Substitutions in a minibinder against ribosomal protein uS15

The target is the bacterial small ribosomal subunit protein uS15.

Target sequence: MALNKEDKKDIFLTYSAKNVAQDTGSPESQIALFSNRITYLTEHLKQYPKDKASRLGLIKLVGKRKKQLTYLQNTAIERYRDIIVKLGIRK

Starting binder sequence: DELDNMSDDELNELFIELHEQMFEEIDKKYEEAEKKGDEKKIEELDKYSISLILQQIRAADNGLSAKEVLEIFKKYLEELKKQ

In silico complex, binder last:
């Protein structure tokens, strides 16, 4: 199920750098949003494995999330550690 | 080394192109299996397709470099072409 406005607010409140719903542009906010979309598309693809467009979209999202994670890892290591724990991303 | 000098955006485009090539090969196998009515092969292809996605996600999450992941998936593409 695609995210609605209230679901996005909950994500930003929980995961954003400022822990407020209005913090939509921080790396943490983007990582959390991408993670939710990745989970959604992964479950979709388990049901519809031949959906090429969703598959390519998922690969693109994984790359975008990795880019933001690498940015945090290089610039704000404690923020990086916090978000990987909160989202269950393991190294 | 050319990969060492690439931006994250450039590496991501290589992944997209690589996955496109892999799924072209997989689509050919789906078409053959569907033509033959080989439901067991179709199930195998479904599982393989999902496993590629899960491996990409897991590798990125476990901190493998983009270069390392790219080389793994290039090997998978070569294997697909041999089948």
């Amino acid at each position: 199920m695609a995210l609605n406005k209230e679901d996005k607010k909950d994500i930003f409140l929980t995961y954003s750098a400022k822990n407020v719903a209005q913090d939509t542009g921080s790396p943490e906010s983007q990582i959390a949003l991408f993670s939710n979309r990745i989970t959604y598309l992964t479950e979709h693809l388990k049901q519809y494995p031949k959906d090429k467009a969703s598959r390519l979209g998922l690969i693109k999202l994984v790359g975008k999330r990795k880019k933001q994670l690498t940015y945090l890892q290089n610039t704000a290591i404690e923020r990086y550690r916090d978000i990987i724990v909160k989202l269950g991303i393991r190294k | 080394d050319e990969l060492d000098n690439m931006s994250d955006d450039e590496l991501n485009e290589l992944f997209i192109e690589l996955h496109e090539q892999m799924f072209e090969e997989i689509d050919k196998k789906y078409e053959e299996a569907e033509k033959k009515g080989d439901e067991k092969k179709i199930e195998e292809l479904d599982k393989y397709s999902i496993s590629l996605i899960l491996q990409q996600i897991r590798a990125a999450d476990n901190g493998l470099s983009a270069k390392e992941v790219l080389e793994i998936f290039k090997k998978y593409l070569e294997e697909l072409k041999k089948q």

Every structure and every effect on binding described here comes from computation, not from experiment.

1. Q: What happens when the starting binder takes I16Y in helix 1 and I57Q in helix 2?
A: The variant is predicted to bind worse, so the starting design remains the incumbent, the best design so far. Binder I16 originally rests against target K60, and binder I57 against target I38. The variant cannot be placed reliably on the target. Either added bulk at 16 or added polarity at 57 could be responsible.

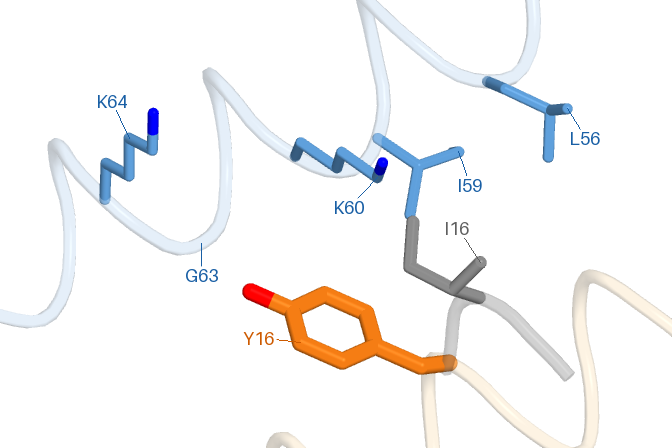
Binder I16Y near target L56, I59, K60, G63 and K64, with the old side chain gray, the new one orange and target residues blue. Throughout, dashed lines are the polar contacts of just the one model drawn; a bond that most other predictions lack is treated as absent in the text.

2. Q: How does the binder respond to I53V together with E79K?
A: Predicted affinity is about the same, and the incumbent stays. Binder I53, in helix 2, packs against target R55, L58 and I59. The smaller valine stays hydrophobic and keeps R55 and L58, which may be enough. Binder position 79, in helix 3, makes no lasting target contact with either charge.

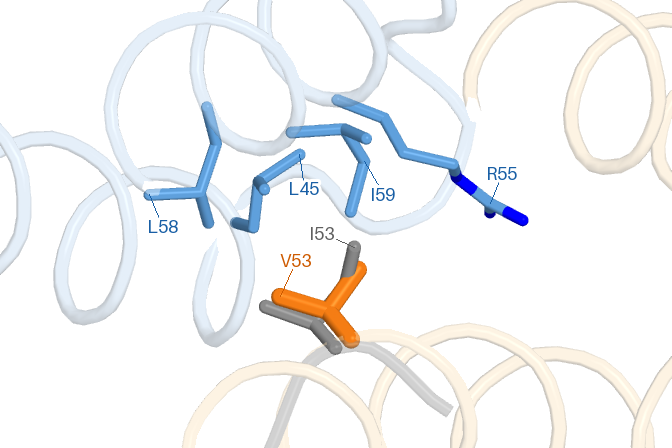
Binder I53V beside target L45, R55, L58 and I59.

3. Q: What do the tryptophan substitutions I16W and D46W do?
A: They are expected to reduce affinity greatly, and neither is kept. In the incumbent, binder I16 meets target K60, while binder D46 in helix 2 lies against P49 in a target loop. No dependable bound arrangement emerges for the variant. The large rings may not fit, though the fault cannot be assigned to either one.

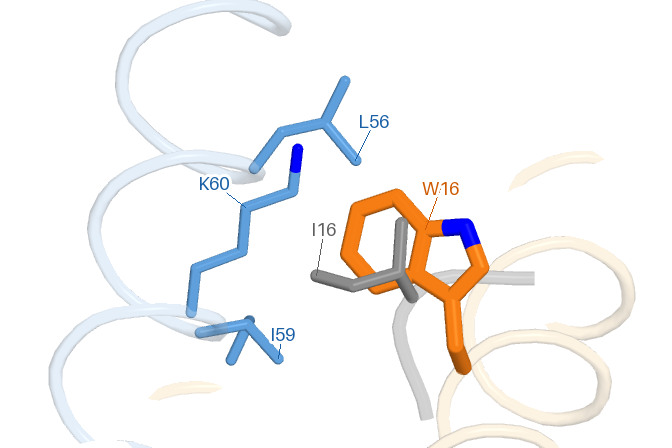
Binder I16W with target L56, I59 and K60.

4. Q: What follows from pairing D8E with I53L?
A: Predicted affinity increases, and this variant becomes the incumbent. In helix 1, binder position 8 trades packing against target K67 for a faint touch on T70. Binder L53 keeps target R55 and L58 and reaches L45 in place of I59. Elsewhere, binder F15 gains target V62 and G63, and binder D27 forms a salt bridge with target R55, while binder Q56 loses target I59. These shifts suggest that the helices settle into a better fit, but neither substitution can be credited alone.

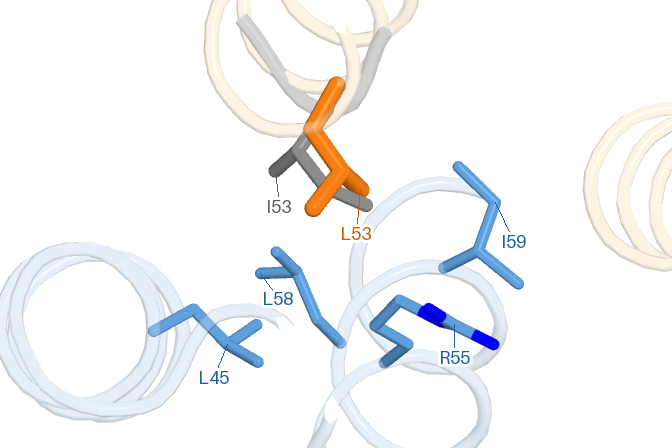
Binder I53L among target L45, R55, L58 and I59.

5. Q: How do E20I and L64D affect the new incumbent?
A: They leave predicted affinity essentially unchanged and are not adopted. Binder position 20, in helix 1, lies against target L56 as either residue. In a binder loop, D64 lacks the backbone hydrogen bond that L64 makes to target K66. Binder I16 gains target I59, but binder N12 loses target G63, and binder F15 loses target V62 and G63. Gains and losses may cancel.

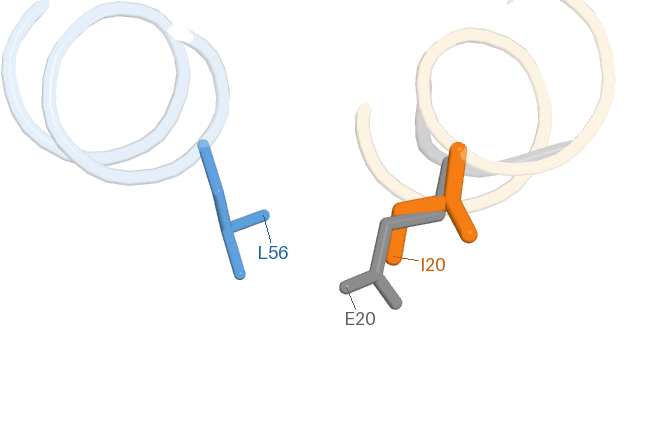
Binder E20I next to target L56.

6. Q: What is the effect of D61H alone, in helix 2?
A: The variant is predicted to bind worse and is set aside. Binder D61 forms a salt bridge with target R65 and packs against target I89. Histidine keeps the packing but offers R65 only a hydrogen bond, and binder F15 loses target G63. A negative charge therefore seems the better partner for this arginine.

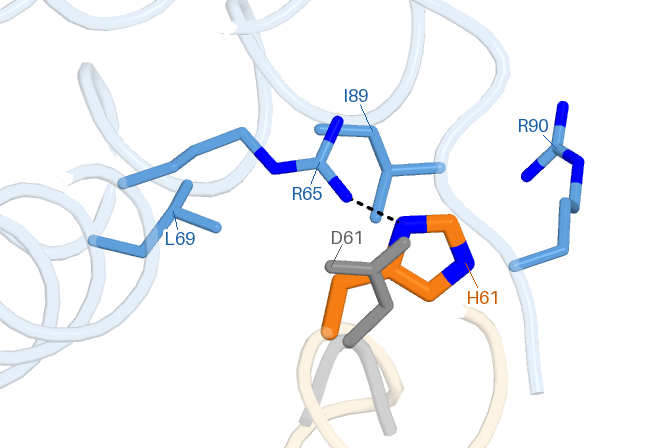
Binder D61H with target R65, L69, I89 and R90.

7. Q: What comes of combining N12D in helix 1 with N62A in helix 2?
A: The pair is expected to enhance affinity, and both substitutions enter the incumbent. Binder N12 packs against target G63, whereas D12 only grazes G63 and K64. Binder A62 gives up the asparagine's contact with target K91, and binder Q56 regains target I59. An acid may suit the nearby target lysines, but the lighter contacts at the substituted positions do not explain the gain.

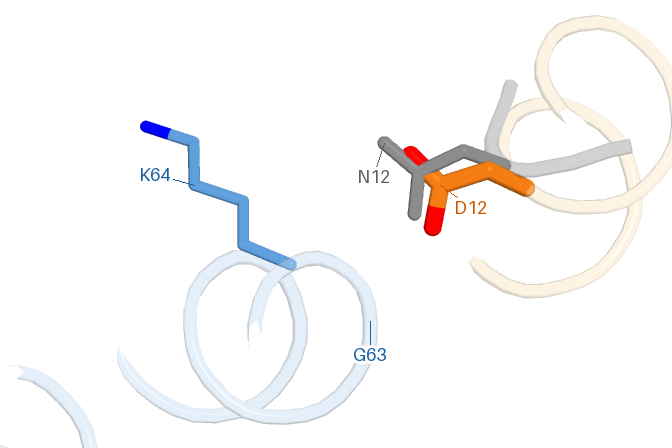
Binder N12D near target G63 and K64.

8. Q: What if A62N restores the asparagine while binder D12 stays?
A: Predicted affinity decreases, so binder A62 is retained. This reversal isolates position 62 and shows that alanine contributes in this setting. Neither residue holds a steady target contact here, so the contacts give no explanation. One possibility is that alanine, which favors helices more than asparagine does, steadies helix 2.

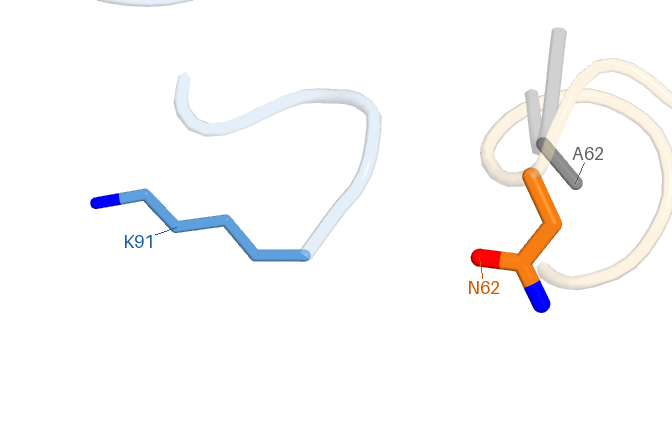
Binder A62N with target K91.

9. Q: How does a variant with D9L and R58Q fare?
A: It is predicted to bind about as well as the incumbent, which stands. In helix 1, binder L9 loses the aspartate's salt bridge to target K67 and finds no steady partner. In helix 2, binder position 58 goes from brushing target K91 to brushing R90. The salt bridge appears dispensable, unless R58Q offsets its loss.

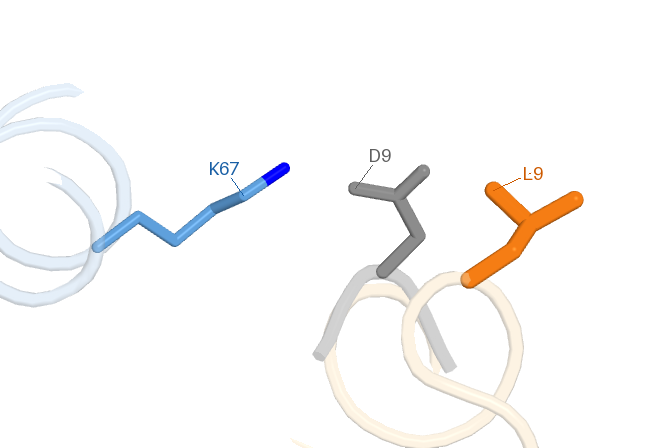
Binder D9L beside target K67.

10. Q: What does I16D do on its own?
A: It is expected to reduce affinity and is dropped. Binder I16 packs against target K60, but aspartate only skims target I59 and forms no salt bridge with the lysine. Binder F15 also loses target I59, and binder L53 loses target L45. The site probably needs nonpolar packing along the lysine's carbon chain more than an opposite charge.

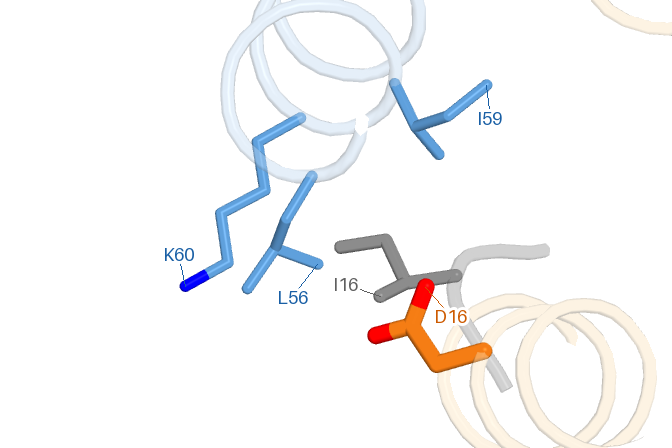
Binder I16D near target L56, I59 and K60.

11. Q: Where do F15N and V69Y take the design?
A: Predicted affinity falls, and the incumbent is unchanged. Binder F15 covers target I59, V62 and G63, a patch that the small, polar asparagine does not hold. In helix 3, binder Y69 loses the valine's slight touch on target K66. Binder F23 gains target I59, while binder I50 loses target L45. Removing the phenyl ring is a plausible cause, though it is not tested separately.

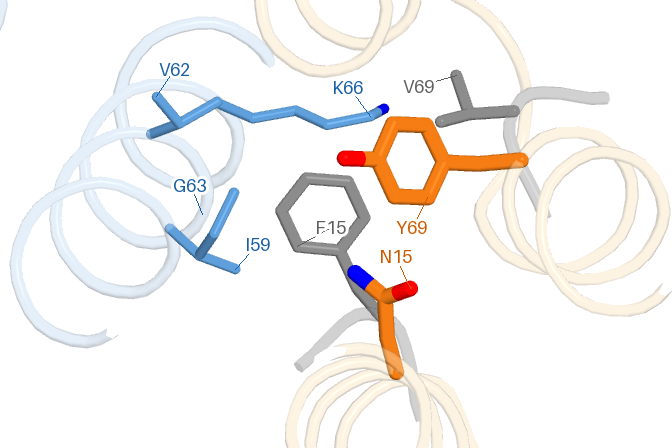
Binder F15N and V69Y with target I59, V62, G63 and K66.

12. Q: What happens with L53W and I57W, on neighboring turns of helix 2?
A: The variant is predicted to bind far worse and is discarded. In the incumbent, binder L53 sits against target L45 and R55, and binder I57 against target L58. With the tryptophans, the model finds no trustworthy placement. This hydrophobic surface may lack room for two such large rings.

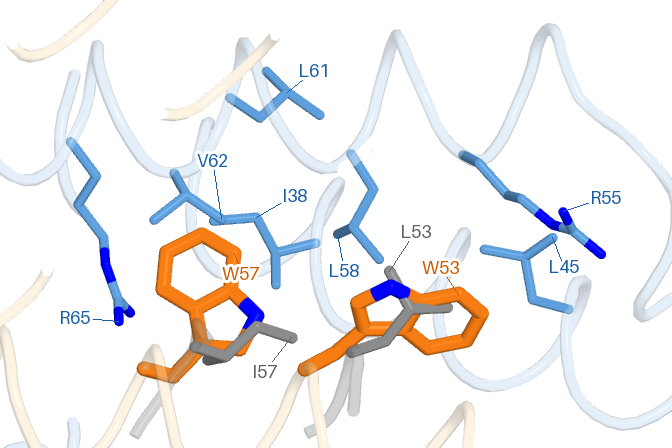
Binder L53W and I57W among target I38, L45, R55, L58, L61, V62 and R65.

13. Q: How does H19F, in helix 1, affect binding?
A: It is expected to enhance affinity and joins the incumbent. Both histidine and phenylalanine pack against target I59, and binder L53 loses target R55, so no added contact accounts for the result. A reasonable inference is that a nonpolar side chain suits the target isoleucine better than a polar imidazole does.

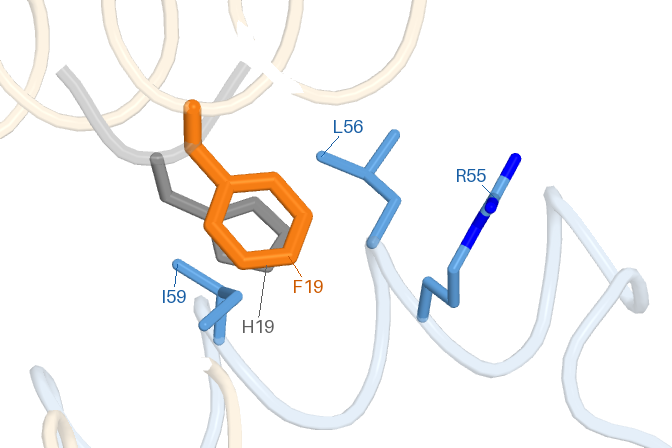
Binder H19F beside target R55, L56 and I59.

14. Q: What results from Q56R in helix 2 plus A66F in helix 3?
A: Predicted affinity rises, and both are carried forward. Binder R56 packs against target I59 and V62, as the glutamine does. Binder A66 has no steady partner, but F66 lies across target G63, K66 and K67. Binder E8 now packs against and hydrogen bonds to target T70, and binder D12 meets target K67. The wider interface may explain the gain, although the share of each substitution is unknown.

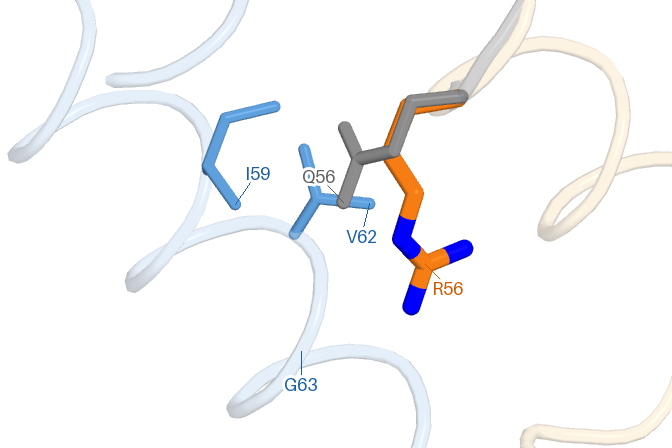
Binder Q56R with target I59, V62 and G63.

15. Q: What do I50W and L53E do together in helix 2?
A: Predicted affinity decreases sharply, and the incumbent holds. Binder W50 keeps target L45 and K46 and adds T42. Binder E53 keeps target L58 and I59 but exchanges L45 for R55, without a salt bridge, and binder I57 loses target I38. Burying a charge among nonpolar residues is probably costly, and the tryptophan may also displace the helix.

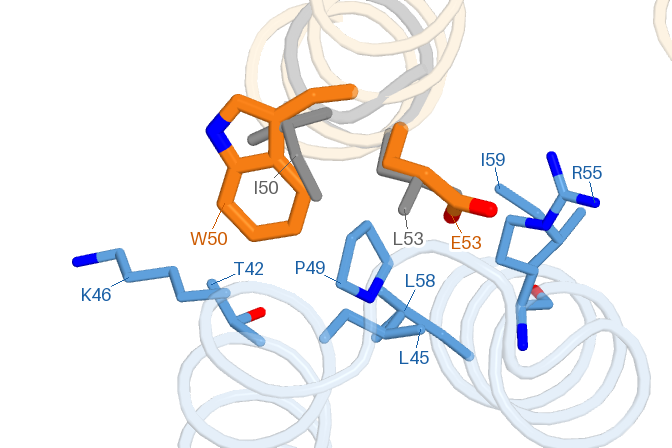
Binder I50W and L53E among target T42, L45, K46, P49, R55, L58 and I59.

16. Q: What happens when F19A replaces the ring with a methyl group?
A: Predicted affinity hardly moves, and the incumbent keeps F19. The phenylalanine now touches target R55 and I59, while alanine retains only I59. Since so small a residue does about as well, the earlier gain from H19F may owe more to removing histidine's polarity than to aromatic bulk.

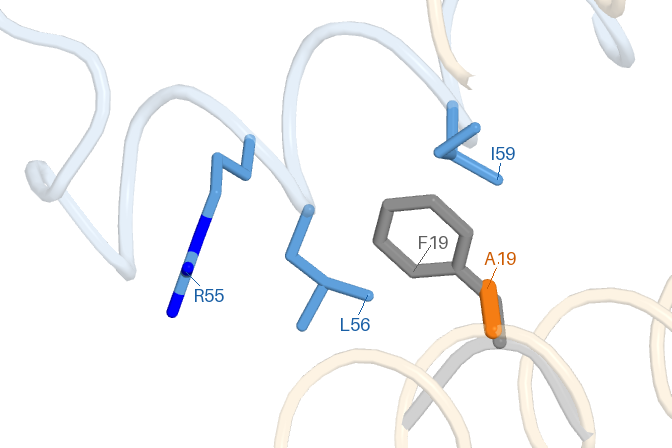
Binder F19A near target R55, L56 and I59.

The best design overall is variant 14, which carries D8E, N12D, H19F, I53L, Q56R, N62A and A66F. It is predicted to bind far better than the starting design, and its interface is modelled with confidence.

Final binder sequence: DELDNMSEDELDELFIELFEQMFEEIDKKYEEAEKKGDEKKIEELDKYSISLLLQRIRAADAGLSFKEVLEIFKKYLEELKKQ

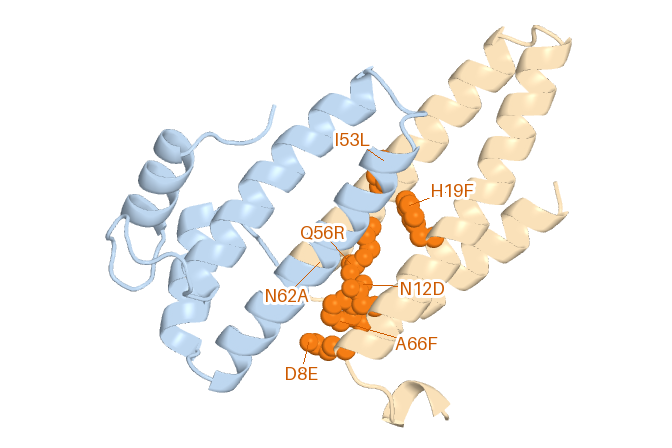
The whole final complex, with the target pale blue, the binder pale orange and the side chains that differ from the start as orange spheres.

The predictions favor a nonpolar core of moderately sized side chains. Binder I50, L53 and I57 cover target I38, L45, L58 and I59, with leucine at 53 in the best design and isoleucine and valine apparently comparable to each other. Binder F15, F19 and R56 gather around target I59. Position 19 accepts a large or small nonpolar residue, while isoleucine remains the preferred choice at 16. Binder F66, introduced along with R56, extends the packing to target G63, K66 and K67, and alanine is favored over asparagine at binder position 62.

Around that core, the predictions favor acids facing the target's basic residues. The best supported pair is binder D61 with target R65. Binder D27 also pairs with target K52 and R55, binder E34 with target K50, and binder D9 and D12 with target K67, though D9 appears replaceable. Binder E8 adds a hydrogen bond to target T70.

The predictions argue against histidine at binder position 61 and aspartate at 16. On the less direct evidence of paired substitutions, they also discourage large aromatics at binder positions 16, 46, 50, 53 and 57, and polar or charged residues at 15, 53 and 57.